# Editing a minibinder against a Roseibium enzyme

The target was nucleoside 2-deoxyribosyltransferase from unclassified Roseibium.

Target sequence: MKTGRKTQPNRIAICGSMTFLSNMEILAHKLSMLGYQPNTPVPEEENLDWDELPTAKAIALKKQFLSGYFETIRESDIVLIANFKKHGVDGYIGANTLMEAACGYALHKPVYLLFAPGSQNCRLEALAIASGVLEGDLAGLPPLDAIV

Starting binder: MSRGEFEREHRRLKRRFERELQALRDFVARYVDPGRLSERRAGFIRRALEGADAFLARLDRDGDFALADIADLLDILIRFVRRAEAAMQ

Structure prediction before any mutation:
Amino acid sequence: MKTGRKTQPNRIAICGSMTFLSNMEILAHKLSMLGYQPNTPVPEEENLDWDELPTAKAIALKKQFLSGYFETIRESDIVLIANFKKHGVDGYIGANTLMEAACGYALHKPVYLLFAPGSQNCRLEALAIASGVLEGDLAGLPPLDAIV
Amino acid sequence: MSRGEFEREHRRLKRRFERELQALRDFVARYVDPGRLSERRAGFIRRALEGADAFLARLDRDGDFALADIADLLDILIRFVRRAEAAMQ
Repeated sequence: MKTGRKTQPNRIAICGSMTFLSNMEILAHKLSMLGYQPNTPVPEEENLDWDELPTAKAIALKKQFLSGYFETIRESDIVLIANFKKHGVDGYIGANTLMEAACGYALHKPVYLLFAPGSQNCRLEALAIASGVLEGDLAGLPPLDAIV
Repeated sequence: MSRGEFEREHRRLKRRFERELQALRDFVARYVDPGRLSERRAGFIRRALEGADAFLARLDRDGDFALADIADLLDILIRFVRRAEAAMQ
């Protein structure tokens, strides 16, 4: 049976602030050409006017979006934290991104930080759950077989 | 870097990207479309082509990409095309 046989780990959940959307999209293009199957967060969350939603509805939608991406992480082999520079902080990791990293860690997925995190409240927690820090070099991810 | 230097280098990198993308399209027409590769390999190469096409379209529309990122993706594309071609020899 073809399903259930061992396959190389090539599915990657990319996690990062939506302010990094363009960067995450180029990262996904790079990963696709390297043989991985990347996913990025869906931009539908960014299209909502959160300030005009009733609080109960906003909470329900937030739960829906978080649960959806947690499911994407569960279906992935690798979690990649797209922690670009933001607000003067190298390797910025926001609250949503840290929750997604922890989700992957708890599900026993290797978690990689794209960049070394600079000074920020979650620095120690992020480093503690990371399997590695790539220093901007995707060659540090678990290797894949060639397409040959 | 001045704006003029940026625009010249951006245009140079884009033209090189277009050439390598055309090489990938030619590979797809020669080996993928006629069914000369397994479905798994064909699907992988078609996804790579779709990604490169989407990136090129973003380059035309959006100037937010750093030159280093464009150059890095170009290098990945070059290596991808060369590896694919070598596998057919």

Every structure and binding effect described here was computed, not measured.

## Trial 1: F80→Y

The predicted affinity of the F80→Y variant came out about even with the starting binder, which remained the parent. Either ring on helix 3 rested against the target's I147, so the added hydroxyl apparently contributed little.

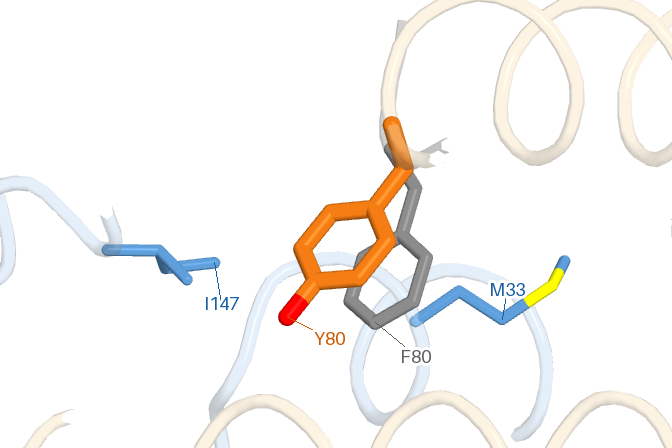
F80→Y near target M33 and I147, with the old side chain gray, the new one orange and target residues blue. These views use one predicted model apiece and draw its polar contacts as dashes; only those that persist from model to model count as bonds in the text.

## Trial 2: R58→W

Computationally, the binder carrying R58→W bound more favorably than the parent, and replaced it. On helix 2, arginine had formed a salt bridge with target E25. Tryptophan instead lay against target E25, I26 and H29, while binder A52 gained contact with target M33. Broader packing on the target helix may have outweighed the lost charge pair.

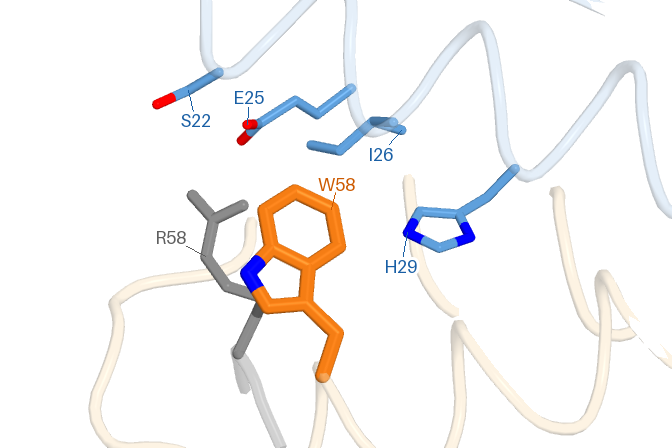
R58→W beside target S22, E25, I26 and H29.

## Trial 3: W58→L

The W58→L substitution reduced predicted affinity, so tryptophan stayed. Leucine lost the packing against target E25 and I26 and only grazed H29. In this parent, the smaller side chain seemed to fall short of the patch.

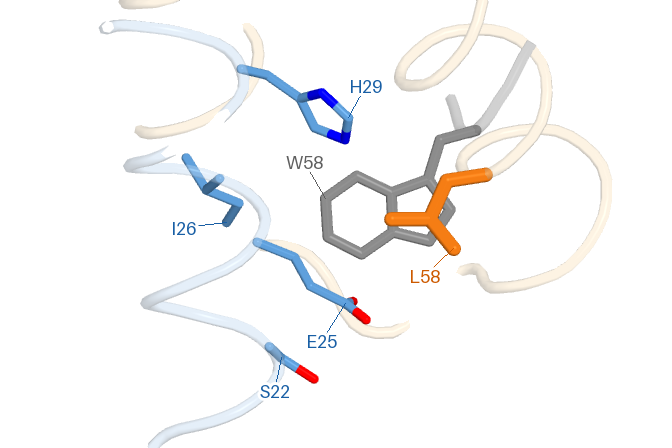
W58→L beside target S22, E25, I26 and H29.

## Trial 4: R83→F

In the predictions, the R83→F variant seemed to bind far less strongly than the parent, and it was dropped. Arginine on helix 3 had merely brushed target A146 and I147, yet with phenylalanine the binder could not be placed reliably. Those faint contacts did not explain so large a loss.

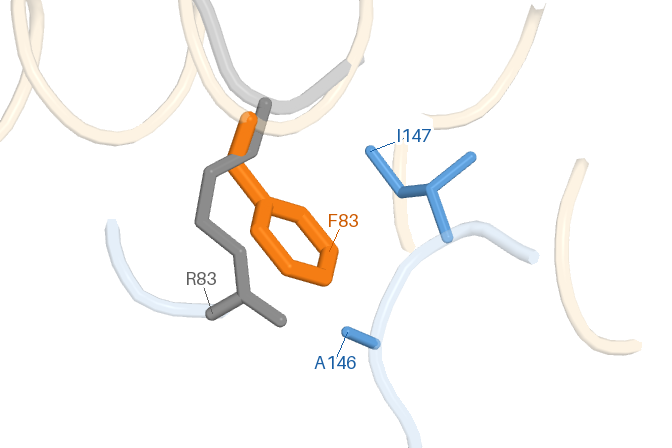
R83→F with target A146 and I147.

## Trial 5: F44→N + R47→K + A48→S

Next came F44→N + R47→K + A48→S, all on helix 2. Together they hurt predicted binding and were discarded. F44 had nestled against target L34, G35, L144 and I147, whereas asparagine only skimmed I147. K47 loosened the contact with target Q37, as did S48 with target M33. Binder R40 also lost its salt bridge to target D145. Uncovering a hydrophobic patch was a plausible cost, though no edit was tested separately.

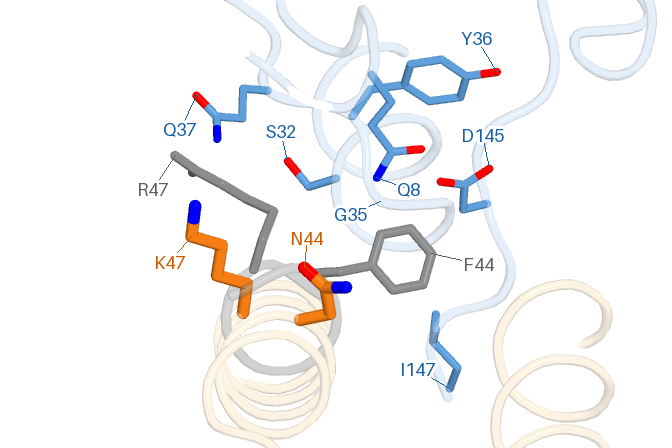
F44→N + R47→K among target residues including G35, Q37, D145 and I147.

## Trial 6: W58→F

Set against the parent, the computed affinity of W58→F came out behind, and the edit was not kept. Phenylalanine still met target E25 and H29 but missed I26, and binder F44 slipped off target I147. Losing these hydrophobic contacts may have caused the decline.

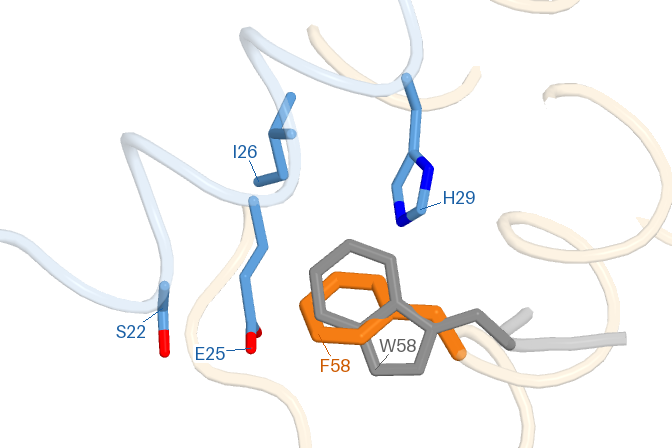
W58→F beside target S22, E25, I26 and H29.

## Trial 7: R41→S + A48→V + A54→G

As modelled, the binder carrying R41→S + A48→V + A54→G bound better and became the parent. All three sat on helix 2. R41 had hydrogen-bonded to the backbone of target I147 and V148; serine kept only the V148 bond. Valine, like alanine, pressed on target M33, and position 54 still hardly reached target H29. Binder R40 gained packing against target D145. A bulkier nonpolar group may have suited the methionine, but the gain belonged to the set.

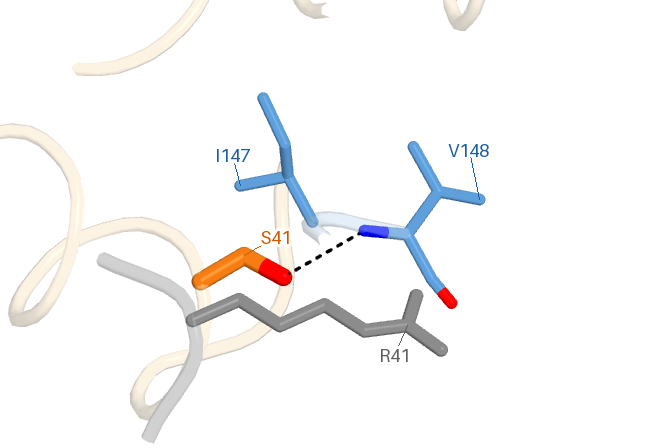
R41→S with target I147 and V148.

## Trial 8: A52→L

The A52→L substitution sharply reduced predicted affinity and was rejected. Alanine on helix 2 had sat against target M33, and leucine left no dependable binding arrangement. There was probably too little room for a larger side chain.

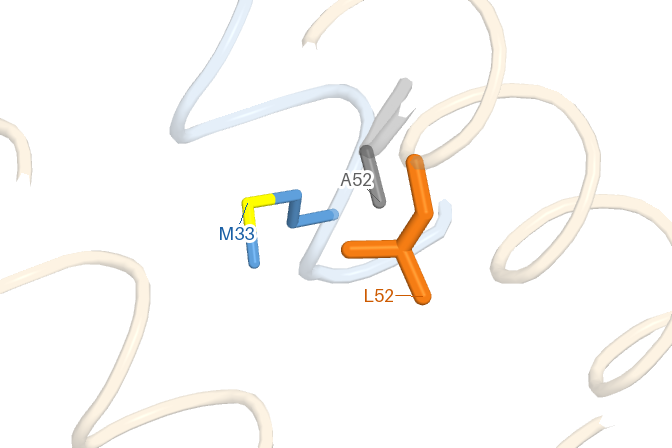
A52→L next to target M33.

## Trial 9: R47→T

The R47→T variant appeared, by computation, to bind about as strongly as the parent, which was retained. Arginine on helix 2 had hydrogen-bonded to the backbone of target G35 and leaned on target Q37. Threonine simply packed against that glycine, apparently a fair exchange.

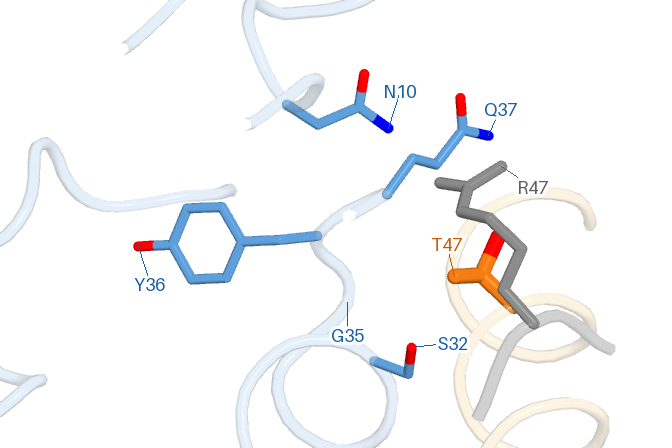
R47→T near target S32, G35, Y36 and Q37.

## Trial 10: F65→V

Consider F65→V, in a binder loop. It helped predicted binding and was carried forward. Phenylalanine had no lasting target contact in this parent, valine only brushed target I26, and binder A87 lost contact with target V148. The contacts did not account for the improvement.

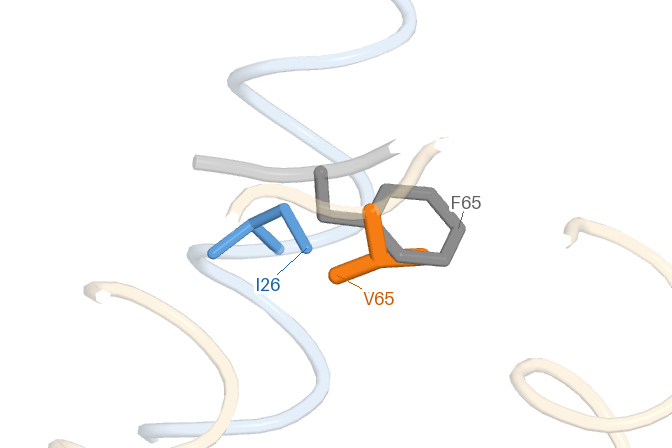
F65→V next to target I26.

## Trial 11: V48→T + D72→N + I76→L

The predicted affinity of V48→T + D72→N + I76→L came out far behind, leaving the parent unchanged. On helix 3, neutral asparagine gave up the salt bridge from D72 to target K30. I76 had touched target K30, M33 and L34, but leucine reached only L34. On helix 2, T48 kept its packing on target M33 and added hydrogen bonds to the target backbone at S32 and M33. The helix 3 losses plausibly outweighed these additions, although the individual effects were unresolved.

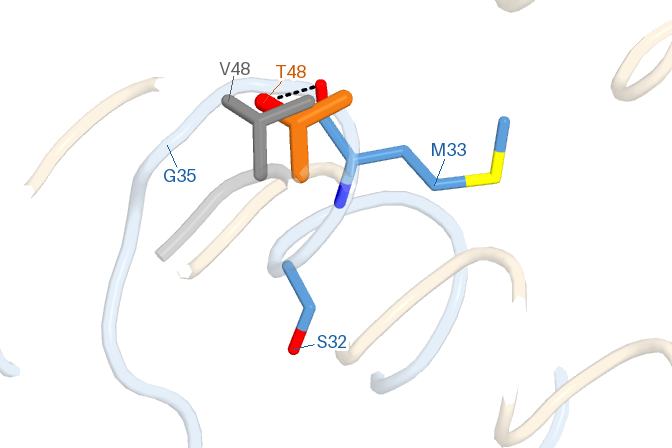
V48→T with target S32, M33 and G35.

## Trial 12: V48→Y + F55→H + I76→G

Computationally, the binder carrying V48→Y + F55→H + I76→G bound far less favorably than the parent and was set aside. On helix 2, Y48 kept contact with target M33 and hydrogen-bonded to its backbone, while H55 added a hydrogen bond to the existing contact with target H29. Glycine at 76, lacking a side chain, left target K30 and scarcely met M33 and L34. The binder also shifted on the target. Lost hydrophobic packing, crowding by tyrosine or both could have contributed.

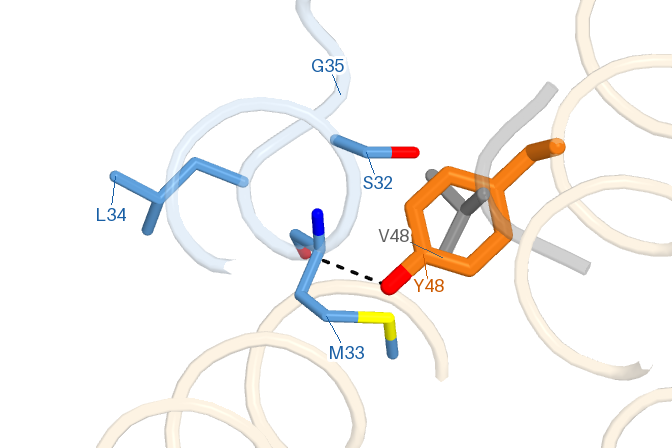
V48→Y with target S32, M33, L34 and G35.

## Trial 13: G51→Q

The G51→Q substitution lowered modelled affinity, so glycine stayed. This helix 2 position had lightly touched target H29, S32 and M33. Glutamine packed against S32 and hydrogen-bonded to it, but binder R47 lost target G35 and Q37, and binder A52 lost target M33. The longer side chain may have held its neighbors away.

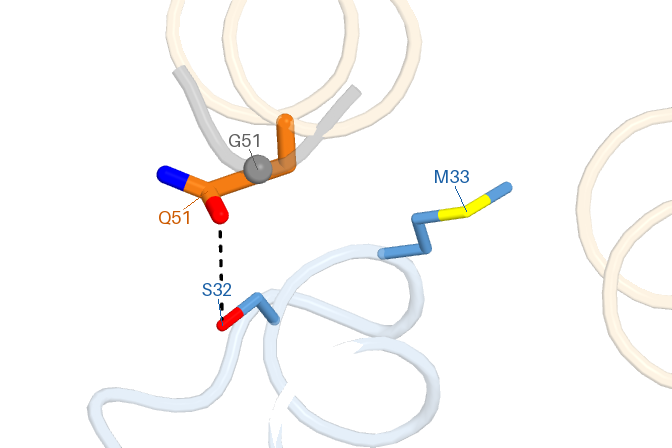
G51→Q with target S32 and M33.

## Trial 14: W58→L

On the current parent, W58→L seemed to give stronger predicted binding, and it was kept. Leucine held on to target E25 and I26, while both it and binder L73 gave up target H29. Binder F44 gained target L34 and I147, and the backbone of binder R47 hydrogen-bonded to target S32.

The same edit had lost in trial 3, before R41→S + A48→V + A54→G and F65→V were present. Those changes may have seated helix 2 so that leucine could reach the patch.

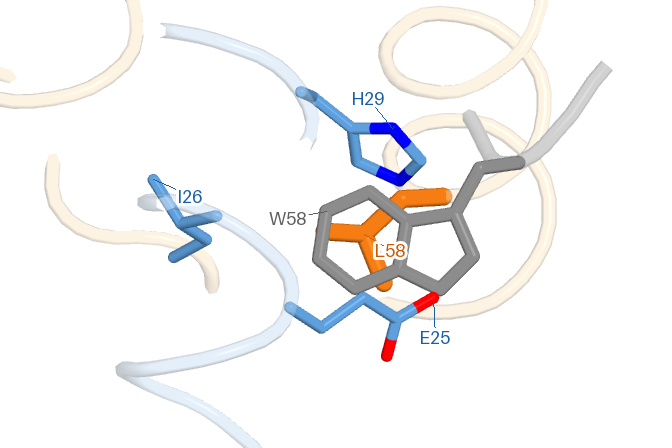
W58→L beside target E25, I26 and H29.

## Trial 15: D72→M + L73→K + R83→A

Now take D72→M + L73→K + R83→A, all on helix 3. The combination badly hurt predicted binding and was discarded. In the parent, D72 had paired with target K30, L73 had lain against target K30 and M33, and R83 had touched target V148. The variant had no trustworthy placement. Removing an acid while adding a lysine near target K30 could have turned attraction into repulsion, though R83→A may also have mattered.

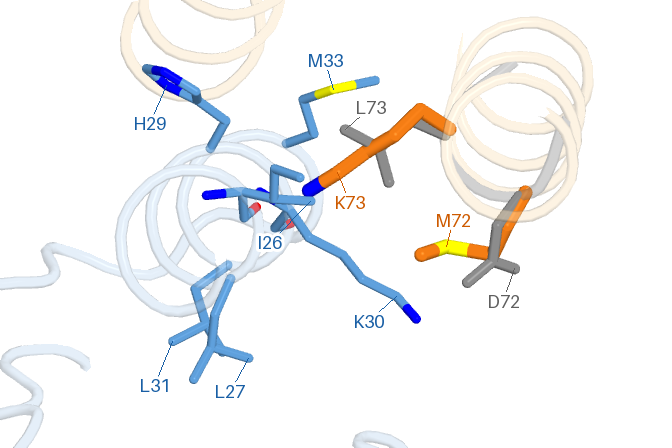
L73→K + D72→M, with the variant laid onto the parent's pose, near target residues including I26, H29, K30 and M33.

## Trial 16: L58→V

The computed affinity of L58→V came out about level with the parent, so leucine remained. Valine likewise met target E25 and I26, although binder D69 lost contact with target I26. A smaller branched side chain seemed sufficient here.

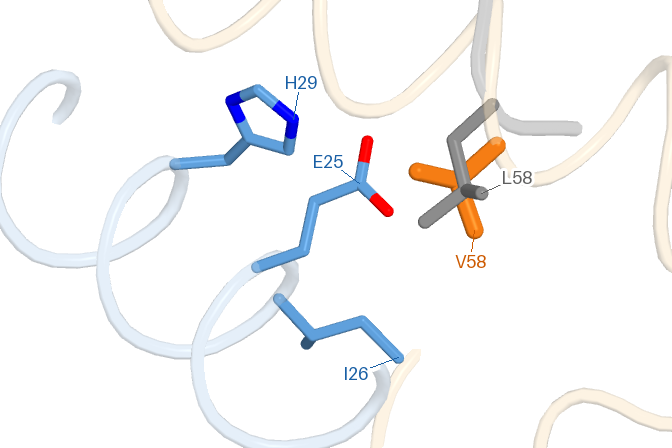
L58→V beside target E25, I26 and H29.

## R41→S + A48→V + A54→G + R58→L + F65→V

The best design came from trial 14 and carried these five changes. It was predicted to bind far better than the start, with a confidently modelled interface.

Final binder: MSRGEFEREHRRLKRRFERELQALRDFVARYVDPGRLSERSAGFIRRVLEGADGFLALLDRDGDVALADIADLLDILIRFVRRAEAAMQ

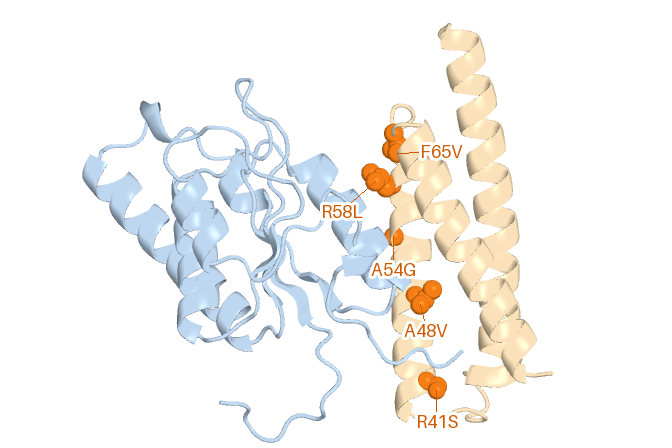
The whole final complex, with the target pale blue, the binder pale orange and side chains that differ from the start as orange spheres.

## What this target wants from a binder

The predictions favored a nonpolar surface around target M33, supplied by binder F17, V48, A52, L73, I76 and L77, with an acidic D72 nearby to pair with target K30. The binder's aromatic F44 covered target L34, G35, L144 and I147. Combinations that put polar residues at 44, 48 or 73, neutralized 72 or replaced I76 all fared worse, though none isolated a cause.

Small residues were favored at binder positions 51 and 52, where glutamine and leucine respectively hurt. Binder F55 lay against target I26 and H29, and position 58 did best with a hydrophobic side chain that reached target E25 and I26: tryptophan in one setting, leucine or valine in another. Valine was preferred to phenylalanine at binder position 65, while 47 tolerated threonine and 80 tolerated tyrosine.

The predictions argued against phenylalanine at binder position 83, against extra bulk at 51 and 52, and against trading established packing for new hydrogen bonds.